# Shaping a minibinder for a Faecalibacterium DUF3846 protein

The target is a DUF3846 domain-containing protein from unclassified Faecalibacterium.

Target sequence: MKGILIEPGKEPVVTTLPDSLWAIENRLGTRSEMIVLPRTPAVLFVGRYDGPIQPASLLNRTYRGRQLYGPILCYGWKSNNIQPLNKALQAEMLDRLKDTEVRV

Starting binder: MYIFDLDISGRRFRIVFENDDVESINFFREGPKIEVDEKGNTVMIVPKKQAHFVPNPLRKDALKIKEEGDKVKYYFPPPR

Structure prediction before any mutation:
């Protein structure tokens, strides 16, 4: 489904993303965490990194003071379901994700 | 902010709500019932009225989905 991919050190891109939890976790390379965003019908899938030390090259974004490591996937969100990003939401989320601090 | 963990097939799935969708949050707060069947499958059991709160990427991993009375059962493969 249409979503946004953010690789560490790269600009966000609109692309086709997986739509099953197994495929999402394979894309992230680890267990996933979903962050359901405030005031925006969107969700982020991020990798869970439980170790005490993470490589600086994996640091991707900071979200409300929390470091997010590895690839980040962004989808639309409605009633606990992921949705394709519509064009308006694509534009909004590209803007919010363009810098290292995620704008909320 | 609300944080929930759900164990499926030996994997812990986490969801963080930064919004105020009270019904979605309550679904996870009450928590679906998790059992293991005789074949080792993880069986997630939810009230039929709340089945639409099961996230679609998780539903897509189910081996089968079965309605039994007022419950819906989602079967996931055994832990690897």
């Amino acid at each position: 489904m249409k979503g946004i991919l953010i690789e560490p050190g790269k600009e966000p891109v609109v692309t086709t993303l997986p739509d099953s939890l197994w495929a999402i976790e394979n894309r992230l390379g680890t267990r996933s965490e979903m962050i359901v965003l405030p005031r925006t019908p969107a969700v982020l899938f991020v990798g869970r990194y439980d170790g005490p030390i993470q490589p600086a090259s994996l640091l991707n974004r900071t979200y409300r003071g929390r470091q997010l490591y590895g690839p980040i996937l962004c989808y639309g969100w409605k009633s606990n379901n992921i949705q394709p990003l519509n064009k308006a939401l694509q534009a909004e989320m590209l803007d919010r994700l363009k810098d290292t601090e995620v704008r909320v | 902010m609300y944080i929930f963990d759900l164990d499926i097939s030996g994997r812990r799935f986490r969801i963080v709500f930064e919004n105020d969708d009270v019904e979605s949050i309550n679904f996870f707060r009450e928590g679906p019932k998790i059992e293991v069947d005789e074949k080792g499958n993880t069986v997630m059991i939810v009230p039929k009225k709340q089945a639409h709160f099961v996230p679609n990427p998780l539903r897509k991993d189910a081996l089968k989905i079965k309605e039994e009375g007022d419950k819906v059962k989602y079967y996931f493969p055994p832990p690897r």

All structures and binding effects here, however plausible, are computed predictions rather than measurements.

## The binder's pairing strand and nearby helices

What does Arg12Thr/Phe53Leu do to the starting binder? Its Arg12 lies near target Arg31, and the backbones at 12 and 53 hydrogen-bond to target Arg48 and Asn80, respectively.

Prediction: The modelled interface improves, and this candidate becomes the template for further changes. Both backbone bonds persist and the like-charge pairing disappears, but neither change can be credited alone.

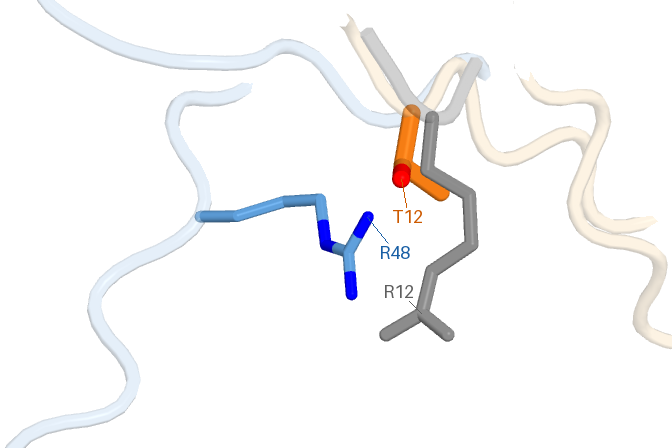
Arg12Thr beside target Arg48, with the old side chain gray, the new one orange and target residues blue. Here and below, any dashes link polar atoms that lie close in one sampled model; a bond that most other predictions lack is treated as absent in the text.

How does Phe13Ile/Asn56Phe fare? Binder Phe13 rests against target Leu21 and Met34, while binder Asn56 hydrogen-bonds to target Asn81 and Ile82.

Prediction: This candidate is far less likely to bind, by the model. It cannot be placed reliably on the target, so its contacts offer no explanation.

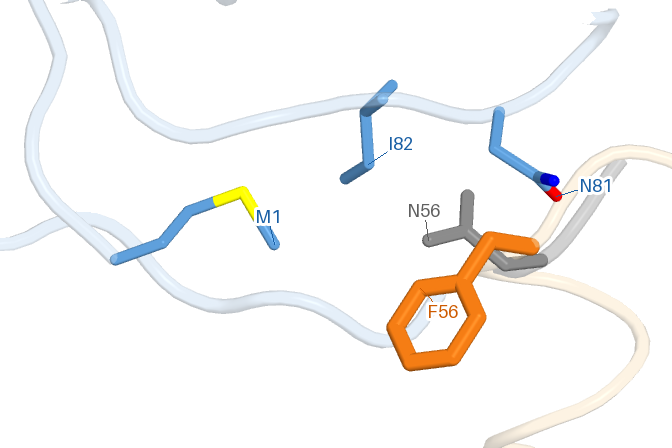
Asn56Phe, laid onto the template's pose, near target Met1, Asn81 and Ile82.

What about Phe13Ala/Asn19Met/Pro55Gln? Besides Phe13, this replaces two binder loop residues: Asn19 grazes target Val36 through Pro38, and Pro55 meets target Trp77.

Prediction: The changes are predicted to destabilize the complex greatly. Binder Gln55 adds contacts, but Ala13 no longer reaches target Leu21 or Met34, probably leaving a hydrophobic patch uncovered.

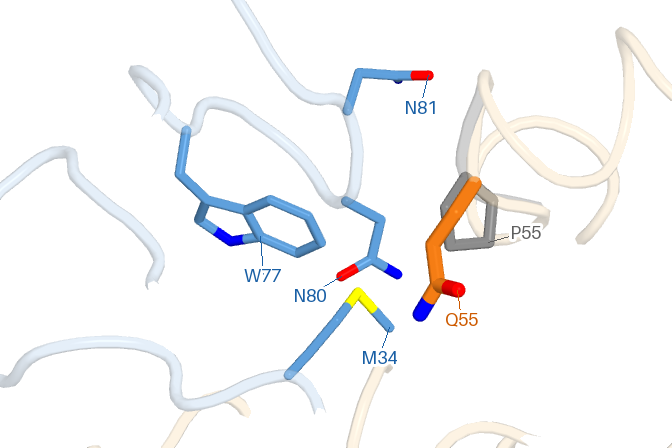
Pro55Gln among target Met34, Trp77, Asn80 and Asn81.

What follows from Thr12Arg/Ser24Ala/Phe28Tyr? Binder Thr12 bonds through its backbone to target Arg48; in the binder's first helix, Ser24 hydrogen-bonds to target Asn80 and Phe28 brushes it.

Prediction: Modelled binding is about the same, and the template stays. Binder Arg12 keeps the backbone bond. Two bonds to target Asn80 disappear, perhaps offset by a new one from binder Asp21.

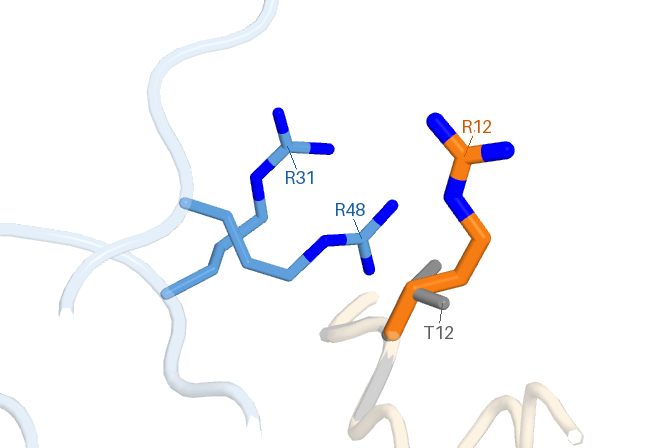
Thr12Arg near target Arg31 and Arg48.

How does the model judge Ile15Met/Phe17Tyr/Lys71Leu? On the binder's strand, Ile15 touches target Met34 and Val36, and Phe17 touches that same valine; Lys71 has no steady partner.

Prediction: The set is predicted to stabilize the complex and is carried forward. Binder Met15 stays on target Met34, while Tyr17 adds contacts with target Met34 and Trp77 and a hydrogen bond to Asn80. Tyrosine may suit this border between nonpolar and polar surface, though its effect is not isolated.

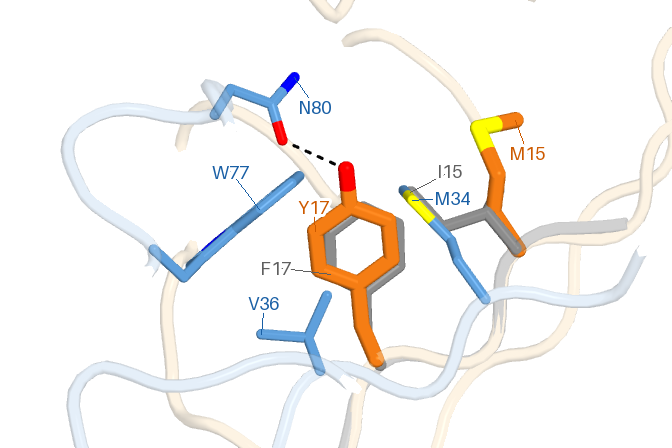
Phe17Tyr and Ile15Met with target Met34, Val36, Trp77 and Asn80.

What happens with Tyr17Leu/His52Thr/Lys60Arg? Along with that tyrosine, it replaces binder His52, which skims target Ser79 through Asn81, and Lys60, salt-bridged to target Asp19.

Prediction: The modelled interface deteriorates. Binder Leu17 retains only target Val36, and Arg60 bonds to the backbone of target Asp19 without the salt bridge. Either loss could matter.

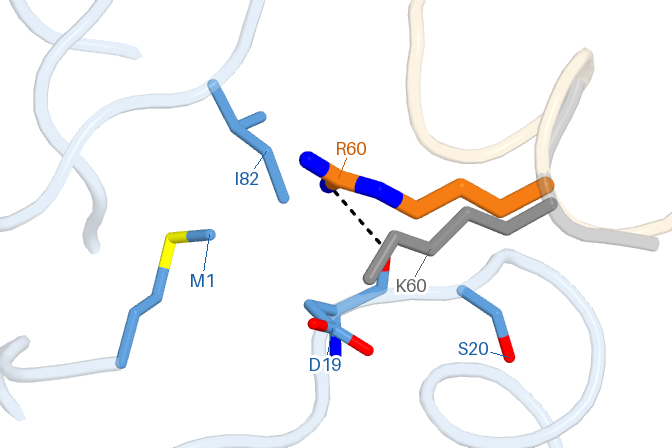
Lys60Arg near target Met1, Asp19, Ser20 and Ile82.

What is the effect of Asp5Gln/Arg14Glu? Binder Asp5 only grazes target Arg48, while Arg14 lies against both target Glu33 and Arg48.

Prediction: The pair is predicted to impair binding. Binder Glu14 gains a salt bridge to target Arg48 but sits near negative Glu33 and lacks the template's backbone bond to target Ser32. Reversing the charge apparently trades one repulsion for another.

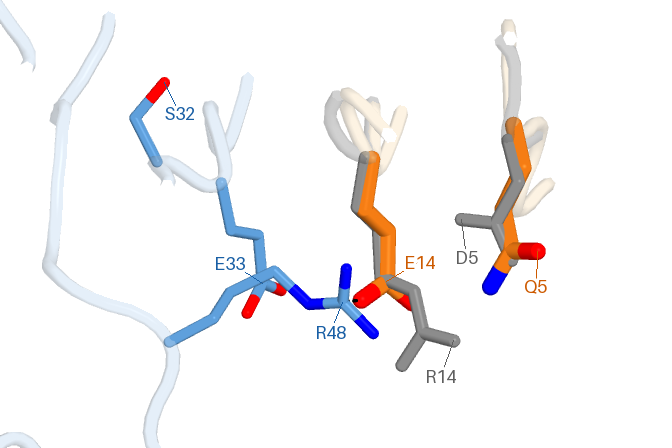
Arg14Glu and Asp5Gln beside target Ser32, Glu33 and Arg48.

## The loop after the strand and the third helix

Where does Glu18Met/Ser24Ala lead? Binder Glu18 hydrogen-bonds to target Tyr63 and forms a salt bridge with target Arg64; Ser24 now scarcely reaches target Asn80.

Prediction: More likely to bind, by the model, this candidate becomes the template. Binder Met18 keeps a backbone bond to target Val36 and lies against target Leu37, Pro38, Tyr63 and Arg64. Nonpolar packing may be worth more here than the lost polar bonds, although Ser24Ala could contribute.

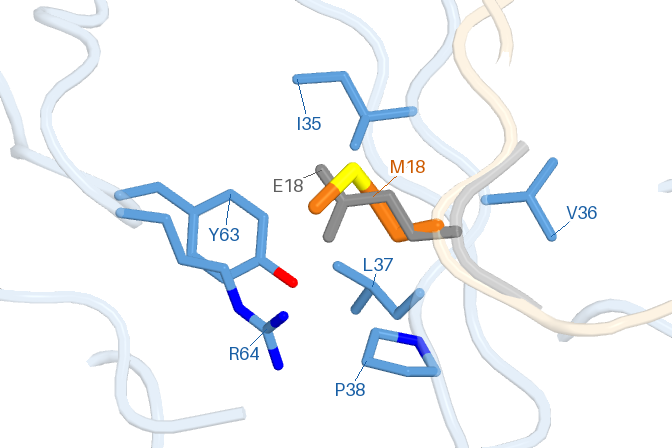
Glu18Met among target Ile35, Val36, Leu37, Pro38, Tyr63 and Arg64.

How does Met15Ile/Pro57Tyr compare? Binder Met15 touches target Met34, and Pro57 nestles among target Ser20, Leu21, Ile24 and Ile82.

Prediction: These changes are predicted to destabilize the complex. Binder Tyr57 reaches target Met34, Phe45 and Trp77, but binder Pro55 and Arg59 lose their contacts with target Trp77 and Asn81. The bulky ring may displace its neighbours, or losing Met15 may be costly.

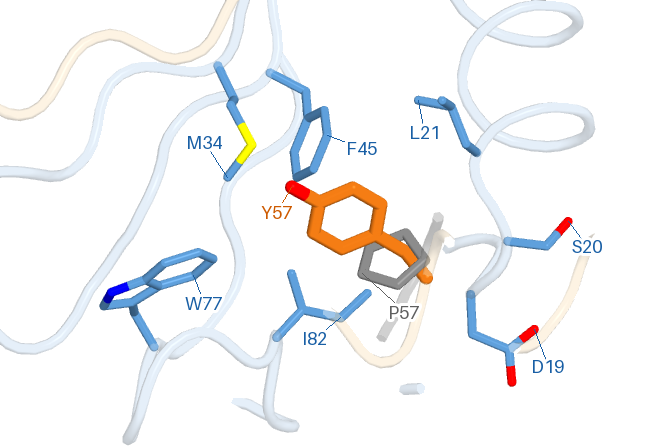
Pro57Tyr with target Leu21, Met34, Phe45, Trp77 and Ile82.

And Thr12Arg/Pro57Leu/Asp61Ser? This replaces the same proline, binder Thr12, bonded to target Arg48, and binder Asp61, which touches target Leu21 and Trp22.

Prediction: The modelled interface holds about level, and the template stays. Binder Arg12 loses the bond, Leu57 reaches target Phe45, and Ser61 hydrogen-bonds to target Leu21 and Trp22. Gains and losses seem to balance.

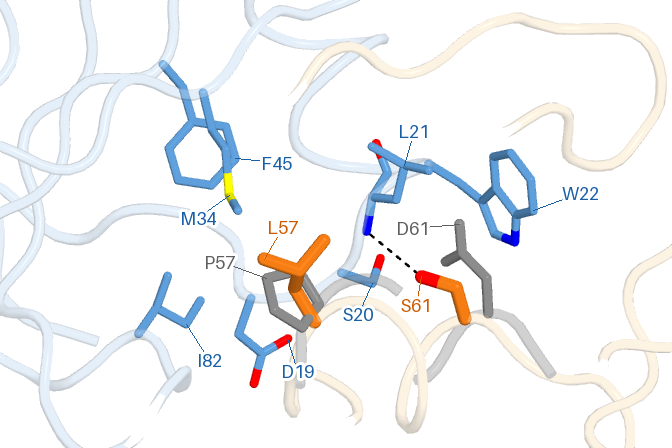
Pro57Leu and Asp61Ser near target Leu21, Trp22, Phe45 and Ile82.

What comes of Tyr17Lys/Met18Arg? Binder Tyr17 contacts target Val36 and Asn80, and Met18 covers the patch beside target Arg64.

Prediction: The pair is predicted to impair binding severely. Binder Lys17 keeps both partners, but Arg18 loses the backbone bond to target Val36 and most of its packing, plausibly because target Arg64 repels it.

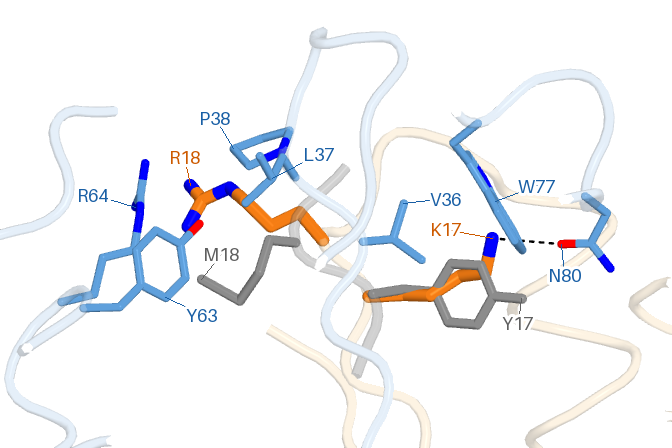
Met18Arg and Tyr17Lys with target Val36, Pro38, Arg64 and Asn80.

What does Phe13Val/Ala24Tyr/Asn56Gln bring? Binder Phe13 now touches target Leu21, Met34 and Phe45, Ala24 grazes target Asn80, and Asn56 bonds to target Asn81 and Ile82.

Prediction: The modelled interface deteriorates sharply. Binder Tyr24 gains a bond to target Asn80, but Val13 retains only target Leu21, and Gln56 bonds to target Asn80 in place of the former partners. Side-chain size probably matters at both 13 and 56.

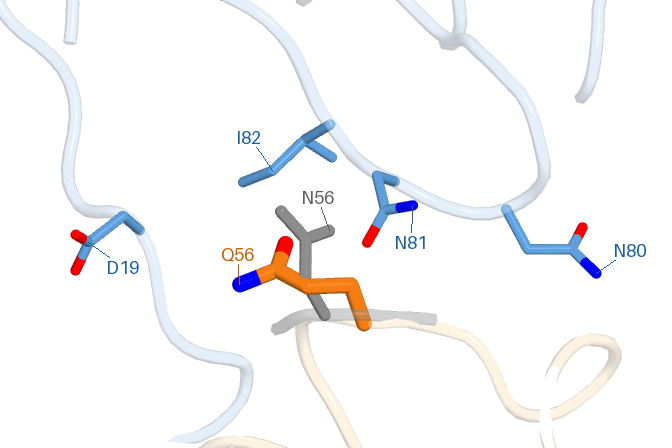
Asn56Gln beside target Asp19, Asn80, Asn81 and Ile82.

How about Phe13Arg/Asn19Phe/Asn56Tyr? Binder Phe13 and Asn56 start with those same contacts, and Asn19 skims target Val36 through Pro38.

Prediction: By the model, binding becomes much less likely. Binder Phe19 settles against its neighbours, but Arg13 trades target Met34 and Phe45 for a salt bridge to target Glu25, and Tyr56 lacks the bond to target Ile82. The new contacts seem poor substitutes.

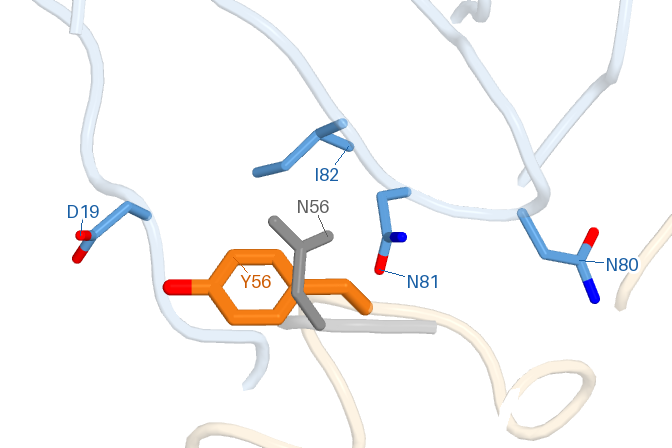
Asn56Tyr beside target Asp19, Asn80, Asn81 and Ile82.

## The binder's termini and the ends of the strand

What does Ile3Val/Arg80Gln do? Binder Ile3 has no steady target contact, while Arg80 leans on target Trp22.

Prediction: Computed stability is essentially unchanged, and the template stays. Binder Gln80 leaves target Trp22 and binder Arg11 meets it instead, suggesting that the terminal contact is dispensable.

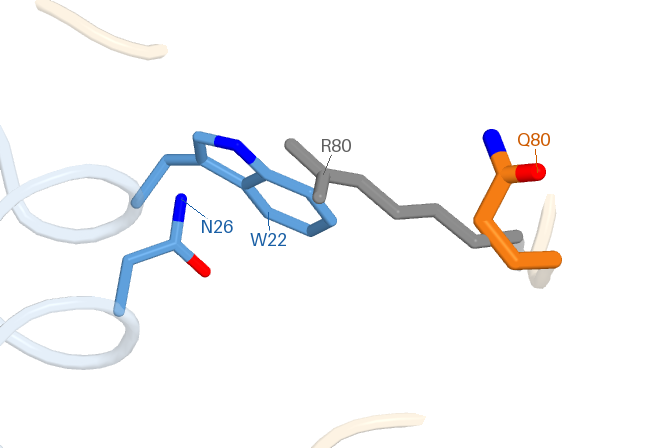
Arg80Gln near target Trp22 and Asn26.

How does Tyr17Phe/Met18Glu turn out? Binder Tyr17 hydrogen-bonds to target Asn80, and Met18 lies against target Leu37, Pro38, Tyr63 and Arg64.

Prediction: This candidate is less likely to bind, by the model. Binder Phe17 lacks the bonding hydroxyl, and Glu18 regains its polar bonds but loses target Leu37. This suggests that at least one of the replaced residues contributes to the earlier gains.

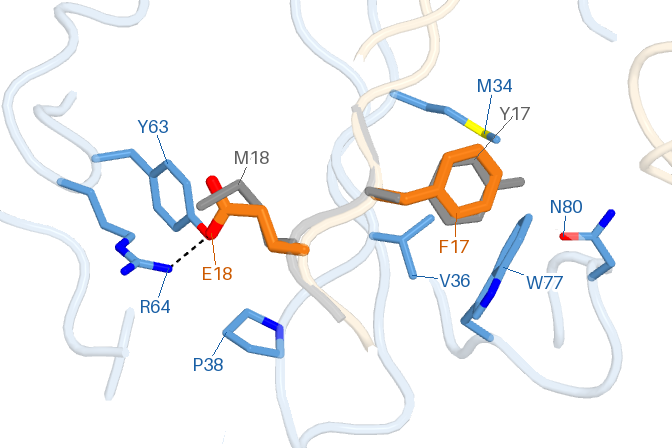
Met18Glu and Tyr17Phe with target Val36, Tyr63, Arg64 and Asn80.

What results from Arg11Lys/Leu58Ala? Binder Arg11 forms a salt bridge with target Glu25, and Leu58 lightly touches target Leu21.

Prediction: The changes are predicted to impair binding. Both contacts survive, and although binder Met18 loses target Leu37, the cause is unclear.

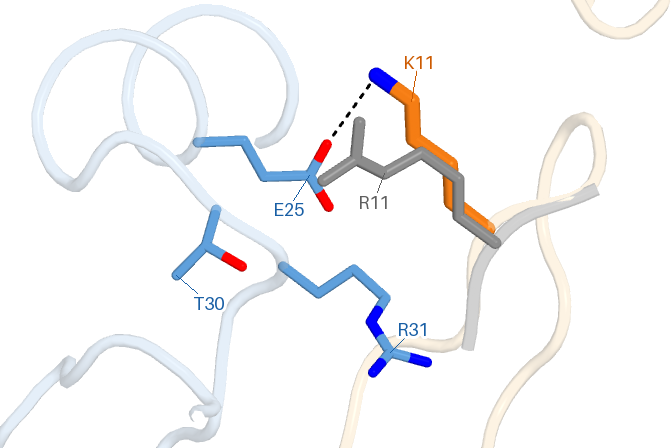
Arg11Lys near target Glu25, Thr30 and Arg31.

## The whole interface

The best design carries Arg12Thr/Ile15Met/Phe17Tyr/Glu18Met/Ser24Ala/Phe53Leu/Lys71Leu and is far more likely to bind than the start, by the model.

Final binder: MYIFDLDISGRTFRMVYMNDDVEAINFFREGPKIEVDEKGNTVMIVPKKQAHLVPNPLRKDALKIKEEGDLVKYYFPPPR

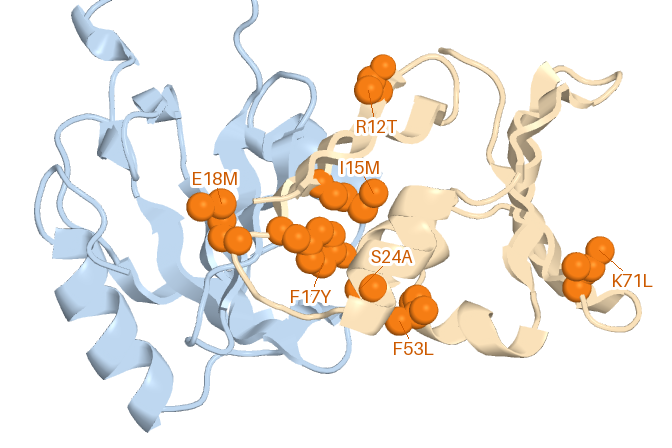
The final complex, with the target pale blue, the binder pale orange and side chains that differ from the start as orange spheres.

The predictions favor a binder strand that pairs with the target backbone from Ser32 to Val36. Along it they favor Phe13 against target Leu21, Met34 and Phe45; Met15 on target Met34; Tyr17 linking target Val36 and Asn80; and uncharged, flexible Met18 beside target Pro38 and Tyr63. In the binder's third helix, they favor small, polar Asn56 bonded to the backbone of target Ile82, proline or perhaps leucine at 57, and Lys60 facing target Asp19.

The candidates argue against shrinking or charging binder position 13, enlarging 56, or placing glutamate at 14, arginine at 18 or tyrosine at 57. A new salt bridge does not reliably improve predicted binding. Because every candidate combines changes, each single-position preference remains an inference.